# A minibinder for a putative pre-16S rRNA nuclease from Rhodobacterales

Target sequence: MNISVTQNVQKFLDCINKSGPLVGFDLGTKTIGVAISDESRTIASPLLVIKRKKFSEDLEKVKDLEKKYQFTGIILGLPINMNGTEGPRCQSTRSFASKISLSTKNCICLWDERLSTVAAEKSLISSEISRKSRAKIIDKIAACLILQSFLNRLNHL

Starting binder: NKNEKIQEAWMNLLKAMLKLAKGDFSKKDYKEAVKAIEDLMKEMAKSSGGGDFKKQAKRFLKPMLEILKELQ

All structures here are computed, and every verdict on binding is a prediction drawn from a modeled interface, not a measurement.

## E4→K + L14→I + L20→A

This variant scores below the starting design, which remains the template for further substitutions. In the binder's first helix, L14 rests against target C144, L145 and Q148, whereas I14 only grazes that helix, perhaps because it branches closer to the backbone. K4 also gives up the hydrogen bond to target H156, and position 20 stays peripheral.

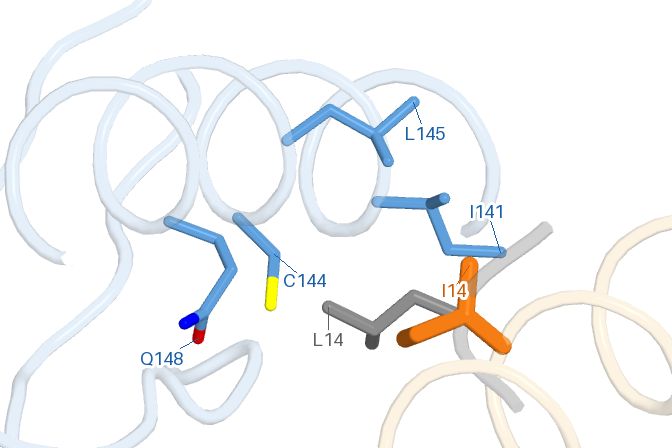
L14→I beside target I141, C144, L145 and Q148, with the old side chain gray, the new one orange and target residues blue. Throughout, dashed lines are the polar contacts of just the one model drawn; the text counts only contacts that most of the models share.

## M17→I + K22→Q + D52→S

The variant outperforms the template in silico and replaces it. In helix 1, I17 settles against target I141, which methionine only brushed. Q22 trades a salt bridge with target E121 for a hydrogen bond to its backbone, while S52 has no stable partner. Closer nonpolar packing plausibly contributes.

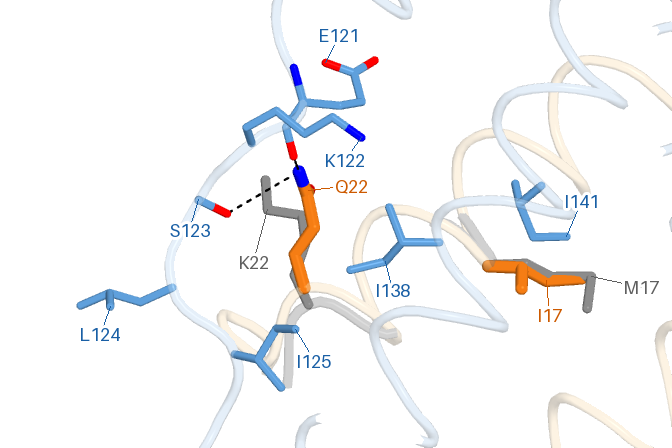
K22→Q + M17→I near target E121, I125, I138 and I141.

## E4→M + L14→F

This pair is less likely to bind, by the model, and is dropped. M4 leans on target H156, and F14 adds target A44 and I141 to leucine's partners. The extra contacts do not explain the decline, although a rigid ring may fit this site poorly.

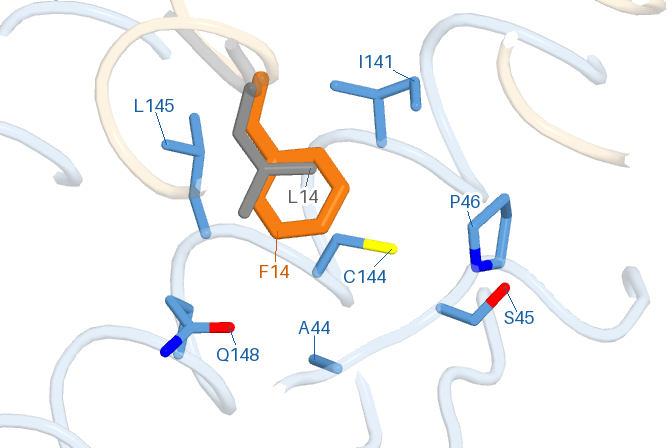
L14→F among target A44, I141, C144, L145 and Q148.

## W10→V + V34→L

The result is expected to be a stronger binder and becomes the template. V10 loses tryptophan's hydrogen bond to the backbone of target A44 but still meets I43 and Q148. Binder M11 and L14 gain contact with target L145 and I141, respectively, suggesting that less bulk lets helix 1 seat better. L34, in helix 2, stays off the interface.

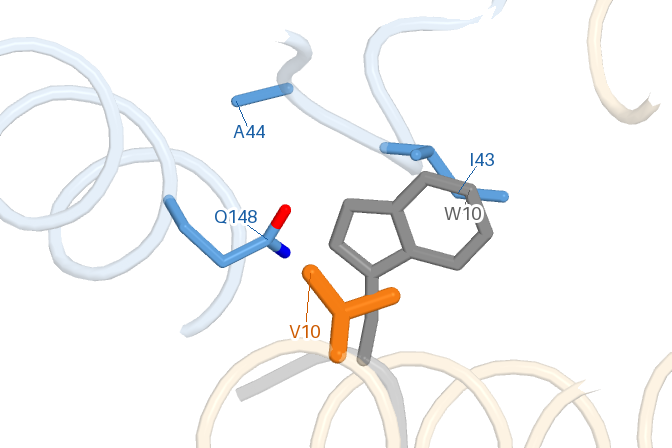
W10→V beside target I43, A44 and Q148.

## N1→Y + Q7→W + Q22→Y

This combination scores far below the template and is discarded. Binder Q7 hydrogen-bonds to target N155 and the backbones of T42 and L151. W7 occupies the same area without those bonds, a likely cost. Y1 has no lasting contact, and Y22's new contacts with target E121 and I138 do not rescue the variant.

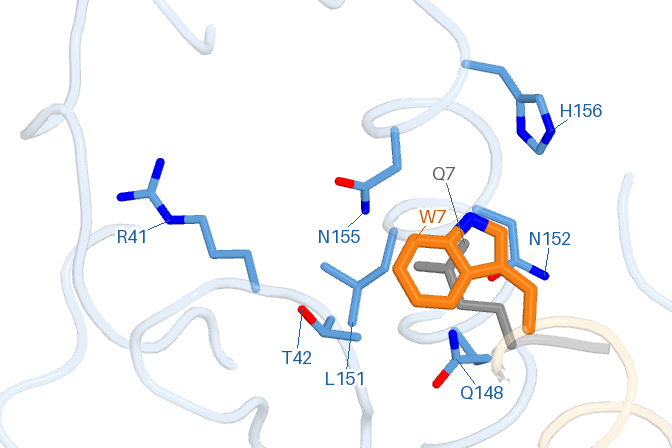
Q7→W near target T42, L151, N152 and N155.

## E4→S + M11→T + Q56→H

The variant scores about level with the template, which is kept. S4 and T11 hydrogen-bond to target N155 and N152, respectively. In helix 3, H56 lies along target I36–D38 and I43 and bonds to S45. Farther along, binder M64, I67 and E70 lose their contacts with target P46 or I137, so gains and losses may cancel.

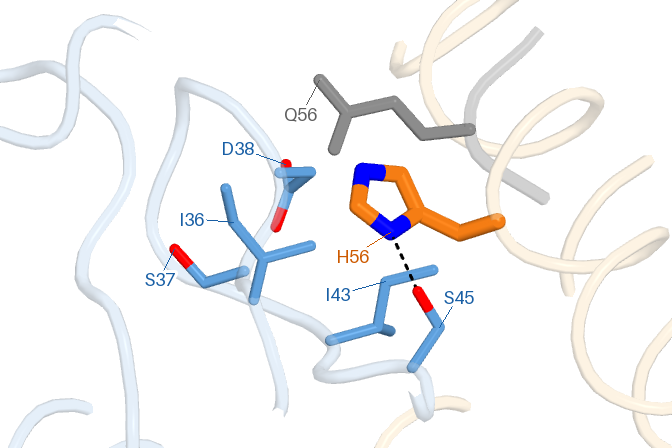
Q56→H near target I36, D38, I43 and S45, with the old binder laid onto the new pose.

## R59→F + P63→T

By the model, this pair is more likely to bind, and it is carried forward. F59 lies against target S45, where arginine had no steady partner, and T63 retains contact with target P46. Binder Q56 now hydrogen-bonds to the backbones of target I36 and I43. Removing a mid-helix proline may help helix 3 align with these strands.

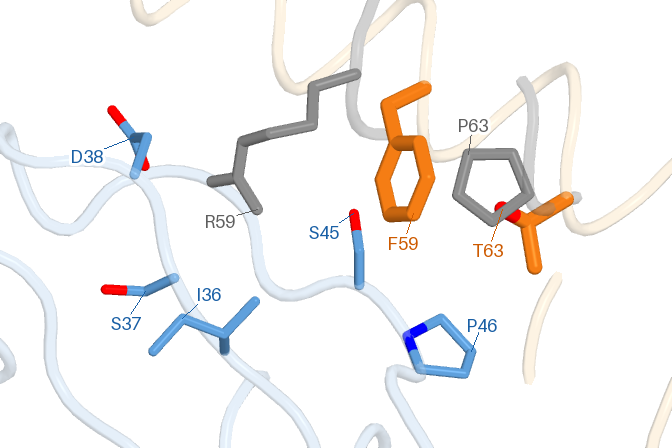
R59→F + P63→T near target S45 and P46.

## E8→D + G50→S + F53→A

These substitutions outperform the template in silico and are adopted. A53 gives up phenylalanine's contact with target I43, but its backbone bonds to target D38. S50, in the preceding loop, hydrogen-bonds to target S40, as does the previously idle binder S52. Small side chains seem to let this polar target loop approach closely. D8 merely skims target N152.

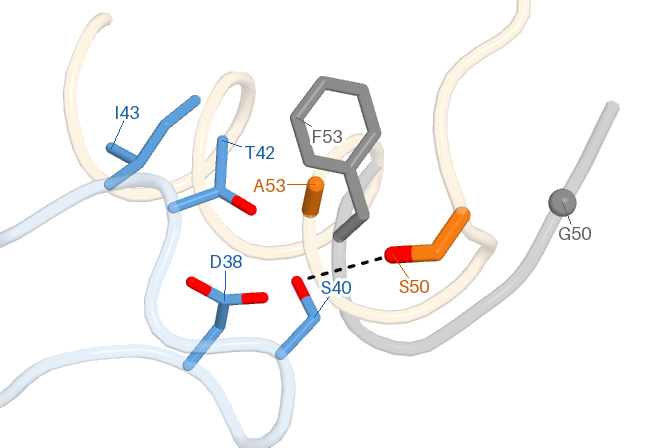
F53→A + G50→S beside target D38, S40, T42 and I43.

## M11→T + D24→P

Predicted binding is essentially unchanged, and the template stands. T11 exchanges methionine's packing against target Q148 and S149 for a hydrogen bond to N152, apparently a fair trade. In the loop after helix 1, P24 forfeits only a faint contact with target R131.

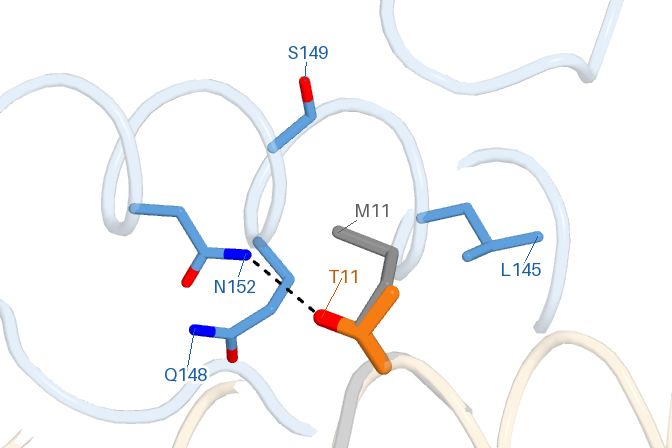
M11→T near target Q148, S149 and N152.

## E4→H + Q22→H + S52→K

This variant underperforms in silico and is set aside. H4 remains marginal, and H22 meets target L124 and I125. K52 forms a salt bridge with target E39 but loses serine's hydrogen bonds to D38 and S40, while binder S50 and A53 lose theirs too. An ion pair seems a poor substitute for that close network.

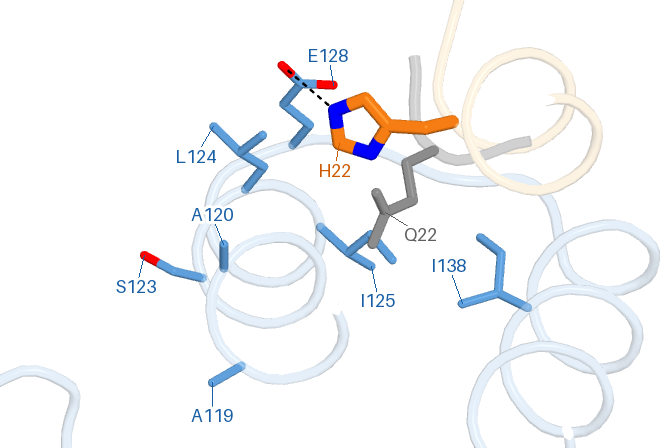
Q22→H near target L124, I125 and I138.

## L14→W + A21→I + Q56→L

The trio is expected to be a weaker binder and is not retained. W14 reaches the same target residues as leucine despite its bulk, and I21 shifts from target I138 toward R134 and I137. L56 covers the target's strands but cannot supply glutamine's side-chain hydrogen bonds to I36, I43 and S45. Either crowding or lost bonding could be responsible.

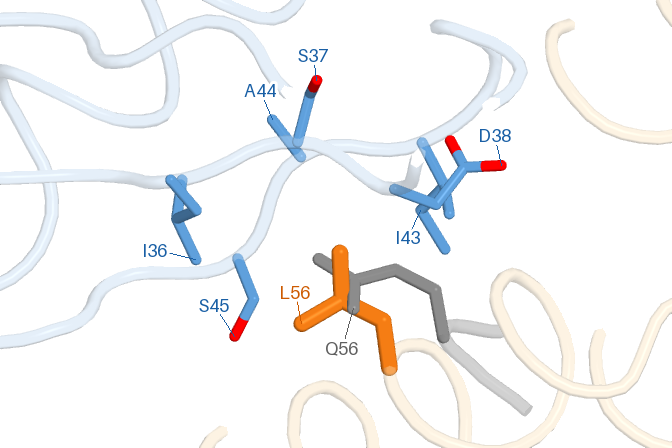
Q56→L against target I36, D38, I43 and S45.

## E4→A + Q22→N

The model finds this variant about as likely to bind as the template, which stays. N22 hydrogen-bonds to target E121 and the backbone of L124, and A4 only brushes target N155. Both positions appear to be accommodating edge sites.

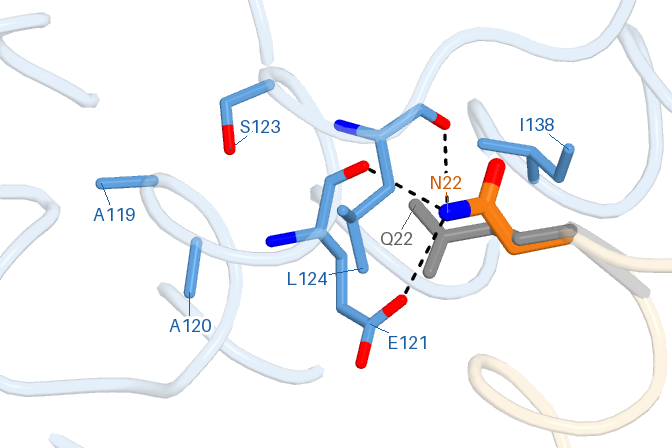
Q22→N near target E121, L124 and I138.

## A53→Y + Q56→H + L71→W

This set scores below the template and is left behind. Y53 touches target T42 and I43 but loses the backbone bond to D38, consistent with a preference for a small residue here. H56 still bonds to target I43 and S45, though not I36. W71, near the binder's C-terminus, loses target R134, as do the backbones of binder A21 and G23.

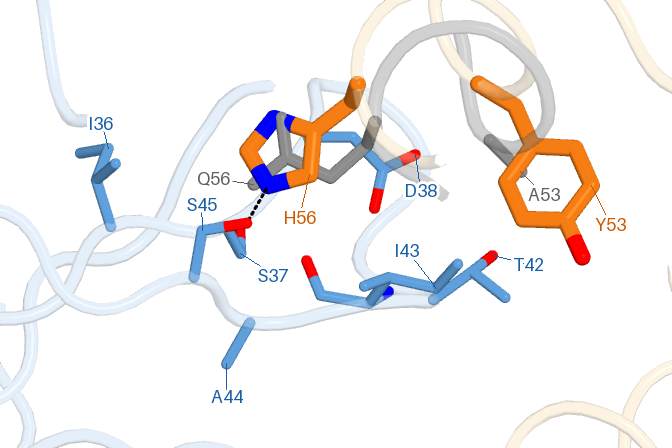
Q56→H + A53→Y near target I36, D38, T42, I43 and S45.

## N1→S + L18→R

The pair performs much like the template in silico and is not adopted. S1 loses the hydrogen bond to target N155. R18 leaves target I138, but its long chain lies along I141 and L145, and it forms a hydrogen bond with T117 and a salt bridge with E121. Position 18 seems to straddle nonpolar and polar surfaces.

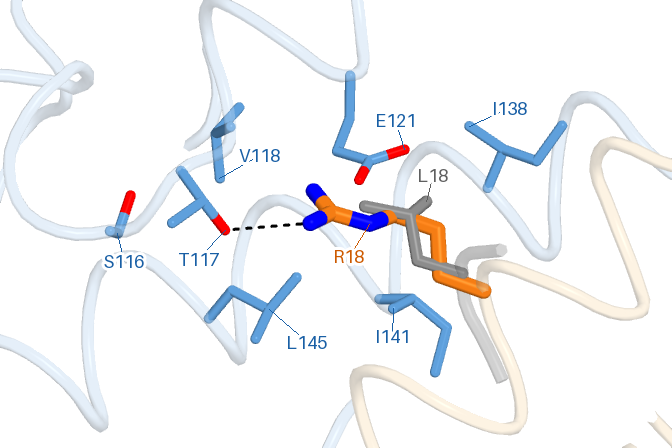
L18→R among target T117, E121, I138, I141 and L145.

## L18→I + G23→Q + F59→L

The variant scores roughly the same, so the template is unchanged. I18 keeps target I138 and I141 and adds E121 and L145. This may offset the backbone bond to target R134 lost at Q23, the looser contact of L59 with target S45, and the loss of binder Q56's bond to S45.

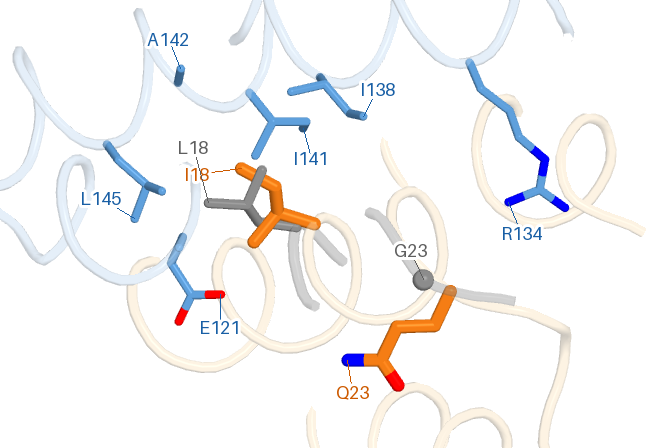
L18→I + G23→Q near target E121, R134, I138, I141 and L145.

## L14→K + A21→V + I67→M

This combination is far less likely to bind, by the model, and is dropped. No reliable bound arrangement emerges, so new contacts cannot be read. In the template, binder A21 and I67 touch target I138 and I137, respectively, while L14 covers I141, C144 and L145. Burying lysine's charge on that nonpolar patch would probably be costly.

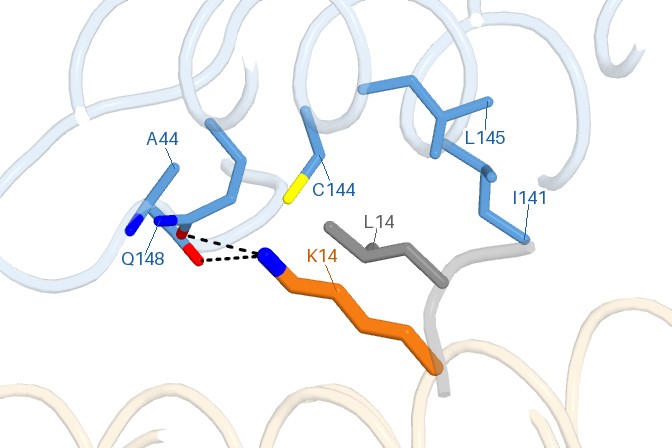
L14→K and target I141, C144, L145 and Q148.

## L14→K + L18→I

The variant scores far below the template, which is retained. Again, the model cannot place the binder with confidence. Because I18 was tolerated in an earlier combination and K14 is common to both unresolved complexes, lysine facing the target's nonpolar helix is the likeliest cause.

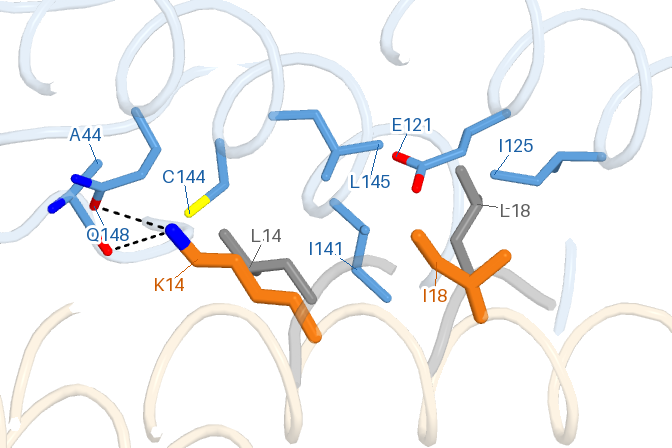
L14→K + L18→I and target I141, C144, L145 and Q148.

## The resulting design

The best design carries E8→D + W10→V + M17→I + K22→Q + V34→L + G50→S + D52→S + F53→A + R59→F + P63→T. It scores far above the start, with a confidently predicted interface.

Final binder: NKNEKIQDAVMNLLKAILKLAQGDFSKKDYKEALKAIEDLMKEMAKSSGSGSAKKQAKFFLKTMLEILKELQ

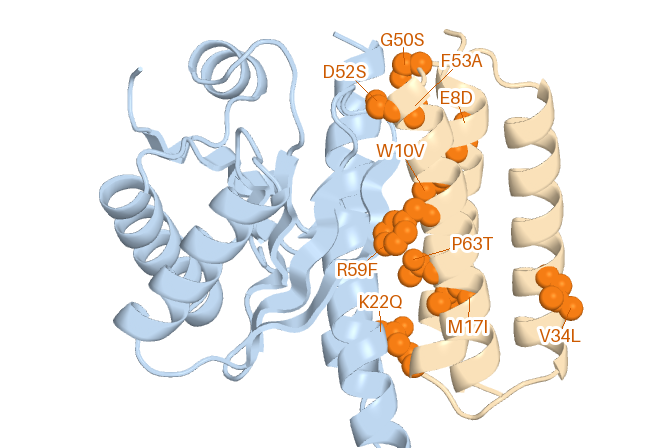
The final complex, with the target pale blue, the binder pale orange and side chains that differ from the start as orange spheres.

## What the target asks of a binder

The predictions favor aliphatic side chains against the target helix bearing I137, I138, I141, C144 and L145. Binder L14 is central, flanked by V10, I17, L18 and A21, with M64, I67 and L71 contributing from helix 3. Every variant replacing L14 scores lower, most sharply with lysine.

Elsewhere, the model favors hydrogen bonding. Binder Q7 engages target T42 and N155, and Q56 engages I36, I43 and S45. Small residues at binder 50, 52 and 53 suit the target's D38–S40 loop, while F59, F60 and T63 cover target S45 and P46. Binder positions 4, 11 and 18 appear more permissive.

Since substitutions came in groups, individual roles remain inferences. The predictions argue against charge or aromatic bulk at 14, large side chains at 52 and 53, and replacing the glutamines at 7 and 56 with hydrophobic residues that give up their hydrogen bonds.